Designing a minibinder against a Pasteurellaceae ABM domain-containing protein

Our target is an ABM domain-containing protein from Pasteurellaceae: MKLIKTMAAALTFATTLSAQATPIVNLFELGIQQGQVAKYDEVGTHNITTSISAEQGTLAMYSIKQKNDPNMAYMFEIYADEQAYQAHLQSAQYKAFIQSSPQILTDHKKRIALEPQFLALEFTIQVQ

Our starting binder is: MFEHQGKTYDVSGYSLEDAEFYLGKAKNFLRFYRQALQQVQEEQKKKGLSEEEKKYLERFAKENKEQIEYVKGAIEAFEKEIEEKQ

Every structure and every effect on binding here is a computer prediction, not a measurement.

We begin with Phe21Val/Lys25Arg/Glu84Ala, taking the starting binder as the baseline. Phe21 lies against target residues Ser53 to Gln56. Lys25, also in the binder's first helix, hydrogen-bonds to the target backbone at Ile52, Glu55 and Thr58, while Glu84 has no steady partner. Predicted binding is far weaker, and no reliable complex emerges. Arginine may fit poorly where lysine sat, but we cannot separate the mutations.

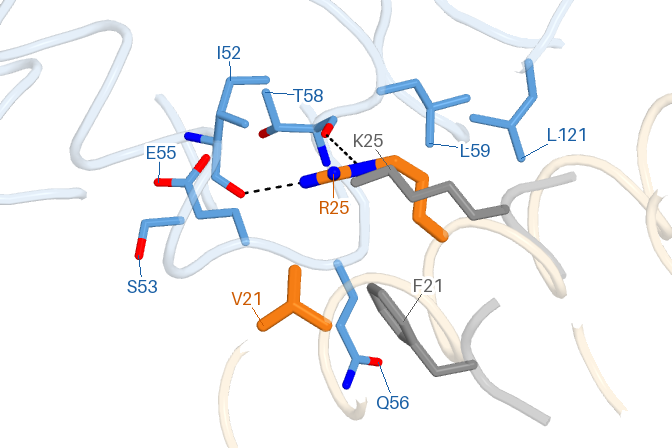
Lys25Arg and Phe21Val near target Ile52, Ser53, Gln56 and Thr58, with old side chains gray, new ones orange and target residues blue. Throughout, dashed lines are the polar contacts of just the one model drawn; only those that persist from model to model count as bonds in the text.

Next comes Phe29Leu/Gln35Lys. Phe29 rests on the target's Leu59, Leu121 and Phe123, and Gln35 grazes its Ser18, Ala21 and Pro23. Again, predicted binding is much weaker, with no dependable pose. Leucine may underfill the hydrophobic patch, although the new charge could also contribute.

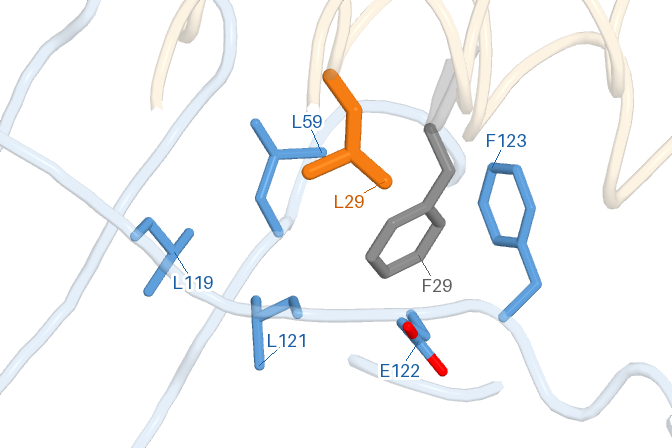
Phe29Leu beside target Leu59, Leu121 and Phe123.

Now consider Tyr33Arg/Gln35Tyr/Ala36Met. Tyr33 bonds to the target backbone at Leu121 and Phe123, Gln35 makes only those glancing contacts, and Ala36 has no steady ones. Predicted binding is stronger, so this mutant becomes the baseline. Arg33 bonds to the backbone of target Leu119 and Leu121. Tyr35 covers target Thr22, Pro23, Glu115 and Pro116, with a hydrogen bond to Glu115, and Met36 reaches target Pro116 through Phe118. The larger side chains at 35 and 36 plausibly fill unused space.

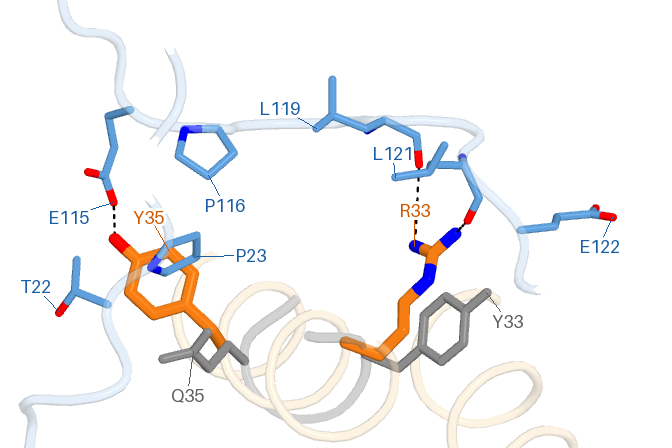
Gln35Tyr and Tyr33Arg with target Pro23, Glu115, Pro116, Leu119 and Leu121.

In Tyr14Gln/Tyr35Leu/Phe60Trp, we replace a loop tyrosine bonded to the backbone of target Gln126, the newly added Tyr35, and a second-helix residue resting on target Phe118. The result is weaker predicted binding. Gln14 has no lasting contact, Leu35 keeps only target Pro23, and Trp60 stays on Phe118. Losing either tyrosine's reach could explain it.

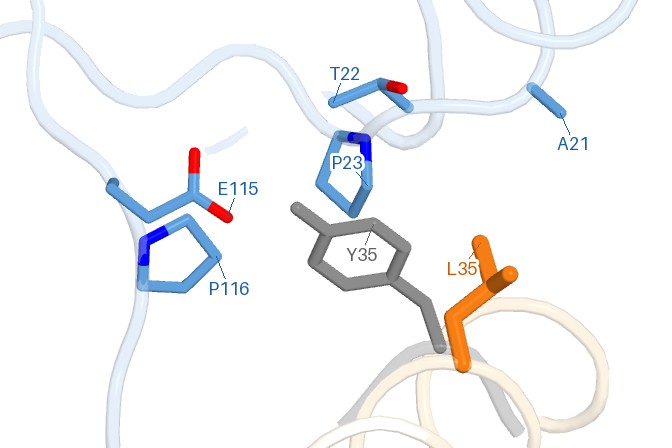
Tyr35Leu near target Thr22, Pro23, Glu115 and Pro116.

Gly24Ala/Gln67Met changes residues that just brush the target's Gln56 and Glu122, respectively. Predicted binding weakens. Both replacements now pack against those partners, but binder Phe29 loses target Leu121 and Glu122. New contacts at the edge may be coming at the center's expense.

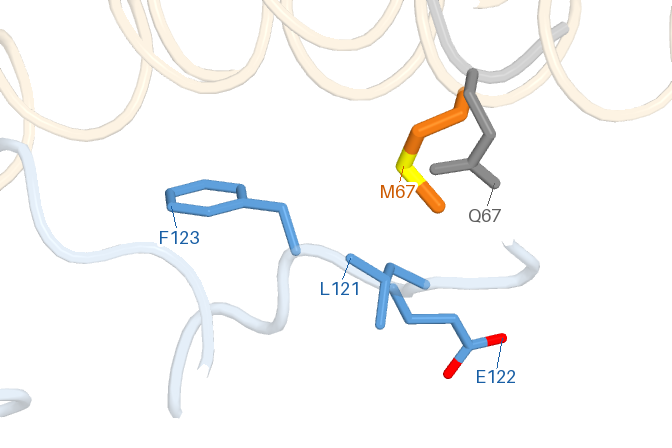
Gln67Met beside target Leu121, Glu122 and Phe123.

Phe78Tyr adds a hydroxyl to a second-helix ring that sits on target Phe123. This mutant is predicted to bind more weakly. Tyr78 touches target Ile125 instead, and binder Tyr22 and Lys25 also lose Phe123. Perhaps the polar group disturbs the packing around that ring.

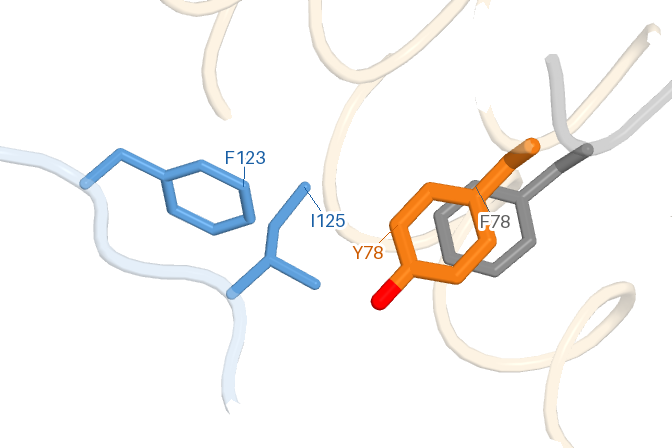
Phe78Tyr with target Phe123 and Ile125.

With Lys25Ser, we shorten the lysine that bonds to the backbone of target Ile52 and Thr58 and leans on its Gln56 and Phe123. Predicted binding falls sharply. Serine only skims Gln56 and Phe123, and the hydrogen bonds are gone. As this mutation stands alone, it tells us that lysine matters, probably because its long chain delivers an amino group to backbone carbonyls.

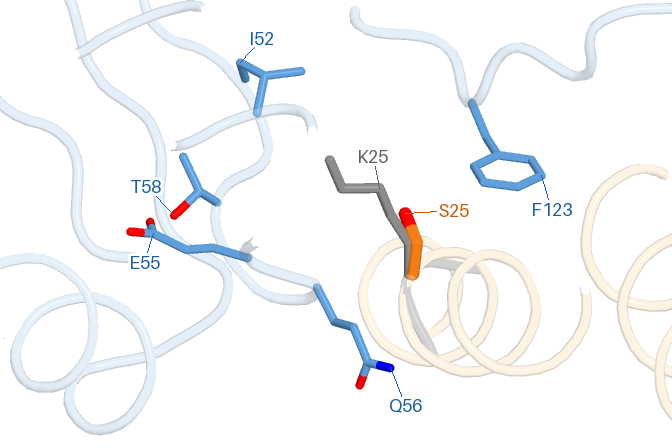
Lys25Ser among target Ile52, Glu55, Gln56, Thr58 and Phe123.

Our next mutant is Phe21Leu/Phe32Met/Tyr56Leu. Phe21 spans target Ser53 to Gln56, Phe32 nestles among target Pro23, Leu59, Ile78, Leu119 and Leu121, and binder Tyr56 grazes target Phe118. Predicted binding is essentially unchanged, and we keep the baseline. Leu21 retains Gln56, Met32 retains Pro23, Leu59 and Leu119, and Leu56 has no steady partner. Fairly large hydrophobic substitutes seem tolerable here, despite the lost contacts.

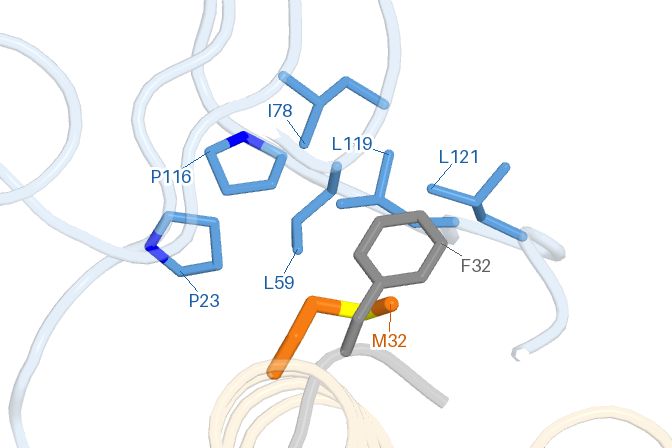
Phe32Met surrounded by target Pro23, Leu59, Ile78, Leu119 and Leu121.

Lys25Thr/Tyr35Met replaces the backbone-bonding lysine along with the tyrosine that reaches target Glu115 and Pro116. Here predicted binding is far weaker. Thr25 touches only target Phe123, and Met35 lies along target Ala21 to Pro23. Neither keeps a hydrogen bond, and the serine result suggests that losing lysine could be enough.

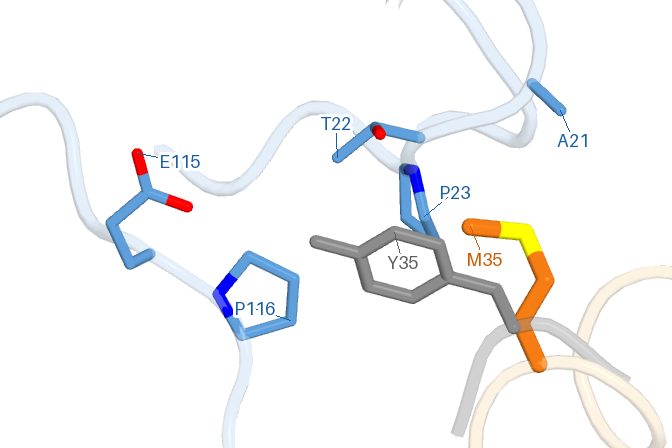
Tyr35Met near target Ala21, Thr22, Pro23 and Glu115.

Take Glu20Gln/Ala26Lys/Phe78Ile. Glu20 hardly meets target Gln56, whereas Ala26 and Phe78 both pack against target Phe123. The prediction is for weaker binding. Gln20 remains marginal, and neither Lys26 nor Ile78 holds a steady contact. Binder Tyr22 and Lys25 lose Phe123 too, so the pocket around it has probably loosened.

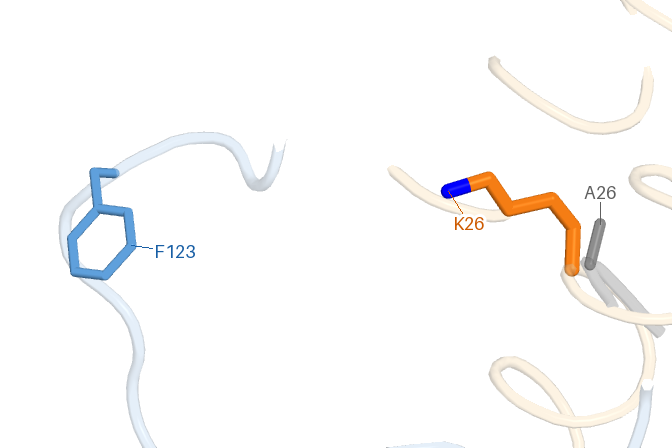
Ala26Lys beside target Phe123.

Then we have Lys25Met/Asn28Leu/Phe32Trp. Lys25 anchors to the target backbone, Asn28 bonds to the backbone of target Gln56 and touches its Ala80, and Phe32 occupies the hydrophobic patch by target Leu59. Predicted binding drops steeply, leaving no trustworthy pose. Methionine and leucine cannot make those side-chain hydrogen bonds, and tryptophan may be too bulky, though we cannot apportion the blame.

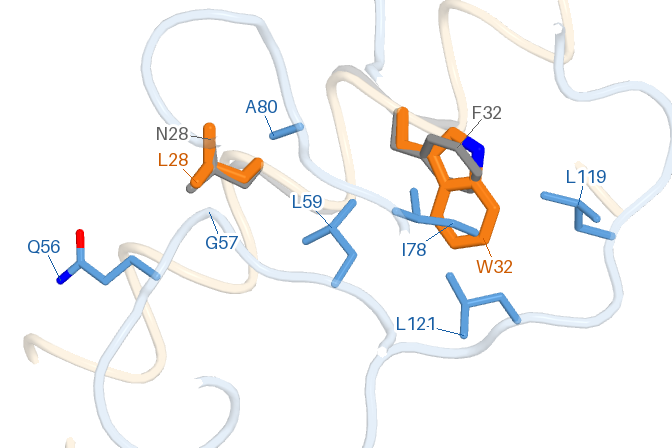
Phe32Trp and Asn28Leu, overlaid on the baseline's pose, near target Gln56, Leu59, Ala80 and Leu119.

Phe29Glu/Phe32His/Val40Ile alters the neighboring rings that share target Leu59 and Leu121, plus a valine on target Phe118. Much weaker binding is predicted, and the complex cannot be placed with confidence. Burying a carboxylate and a polar ring against leucines is likely to be costly.

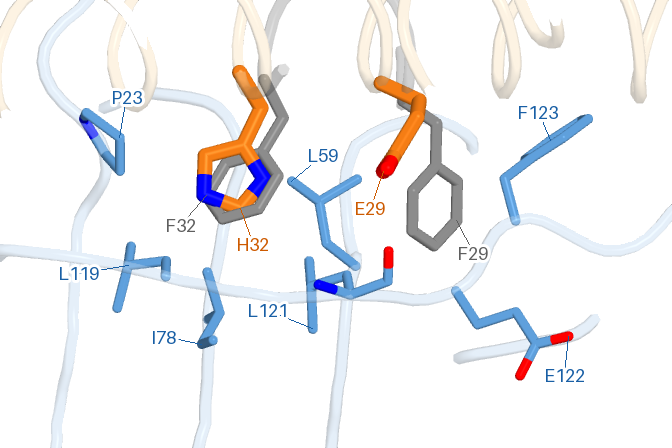
Phe32His and Phe29Glu facing target Leu59, Leu119, Leu121 and Phe123.

In Phe21Tyr/Tyr35Asn, we change the ring along target Ser53 to Gln56 and the ring over target Pro23 and Pro116. Predicted binding comes out weaker. Yet Tyr21 gains hydrogen bonds to the target backbone at Ile52 and Ser53, and Asn35 bonds to it at Ala21. These apparently fail to offset lost packing, as Asn35 leaves Pro116 and binder Met36 leaves target Gln117 and Phe118.

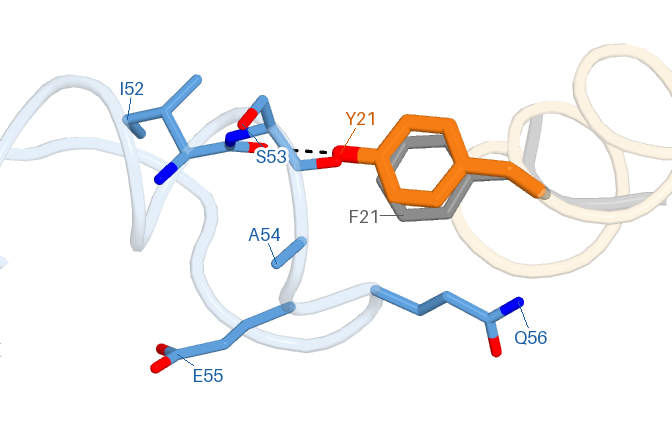
Phe21Tyr alongside target Ile52 through Gln56.

Arg33Tyr restores the original residue in place of an arginine bonded to the backbone of target Leu119 and Leu121. Predicted binding strengthens, and we carry this mutant forward as the baseline. Tyr33 bonds to the target backbone at Leu121 and Phe123 and also packs on Leu121, a combination that probably suits this hydrophobic stretch better. The earlier gain therefore seems to have come from Tyr35, Met36 or both.

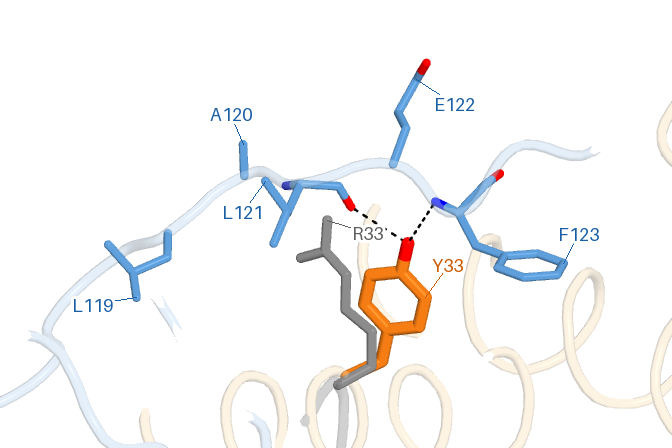
Arg33Tyr alongside target Leu119 through Phe123.

Asn28Thr/Tyr33Leu replaces that tyrosine and the asparagine that bonds to the backbone of target Gln56 and touches its Gly57 and Ala80. We get weaker predicted binding. Thr28 and Leu33 only brush their partners. Presumably threonine is poorly shaped to reach the backbone, and leucine has no polar group to offer it.

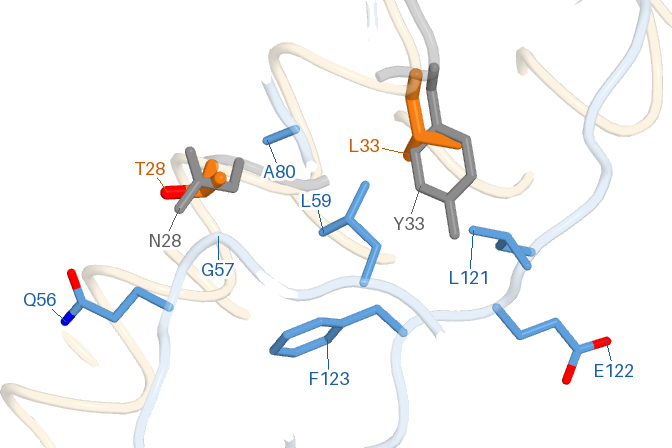
Asn28Thr and Tyr33Leu near target Gln56, Ala80, Leu121 and Phe123.

Now to Asn28Thr/Tyr35Arg/Met36Tyr. Asn28 holds the backbone of target Gln56, Tyr35 covers target Thr22, Pro23 and Pro116, and Met36 lies on target Phe118 and Leu119. Predicted binding is weaker by a wide margin. Thr28 again loses the hydrogen bond, Arg35 gives up Pro116 while bonding to the backbone of target Ala21, and Tyr36 keeps methionine's partners. The losses at 28 and 35 may add up, but the contacts do not fully explain so large a drop.

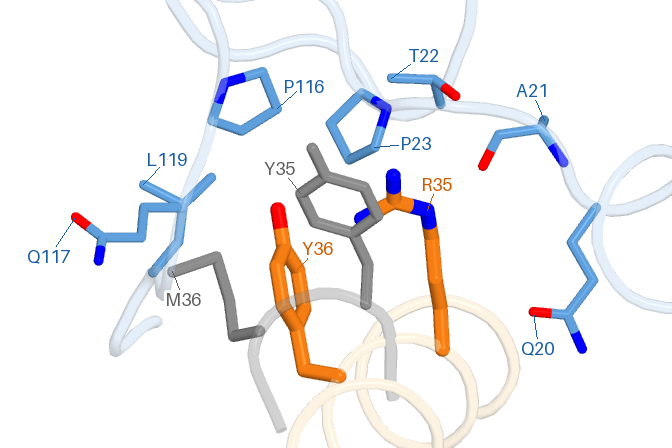
Tyr35Arg and Met36Tyr with target Ala21, Pro23, Pro116 and Leu119.

Consider Arg31Gln/Gln67Lys. Arg31 forms a salt bridge with target Asp81, and Gln67 just grazes target Glu122. This time predicted binding is stronger, making this mutant the baseline. Gln31 hydrogen-bonds to Asp81 and to the backbone of target Ala80. Lys67 forms a salt bridge with Glu122 and bonds to the backbone of target Leu121, neither of which methionine could do there. Either mutation, or both, may be responsible.

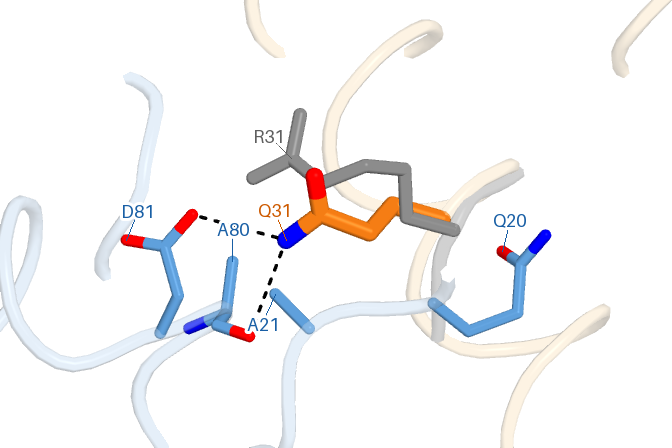
Arg31Gln near target Gln20, Ala21, Ala80 and Asp81.

That gives us the best design, carrying Arg31Gln/Gln35Tyr/Ala36Met/Gln67Lys, with a confidently modelled interface and far stronger predicted binding than the start: MFEHQGKTYDVSGYSLEDAEFYLGKAKNFLQFYRYMLQQVQEEQKKKGLSEEEKKYLERFAKENKEKIEYVKGAIEAFEKEIEEKQ

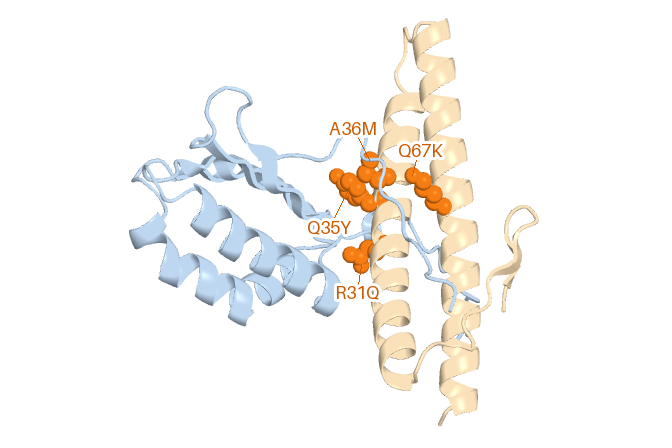
The final complex, with the target pale blue, the binder pale orange and side chains that differ from the start as orange spheres.

So what does this target want? The predictions favor a hydrophobic center, with binder Phe29 and Phe32 against target Leu59 and Leu121, and Ala26 and Phe78 kept for the region around target Phe123. Methionine at 32 and leucine at 21 appear tolerable. Around that center they favor side chains that reach the target backbone: Lys25 most clearly, then Tyr33 and probably Asn28. At the edges they favor Tyr35 over target Pro23 and Pro116 together with Met36 on target Phe118, and Gln31 by target Asp81 together with Lys67 by target Glu122.

They argue against replacing Lys25, putting charged or polar groups into the hydrophobic center, and trading Tyr35's broad packing for a new hydrogen bond.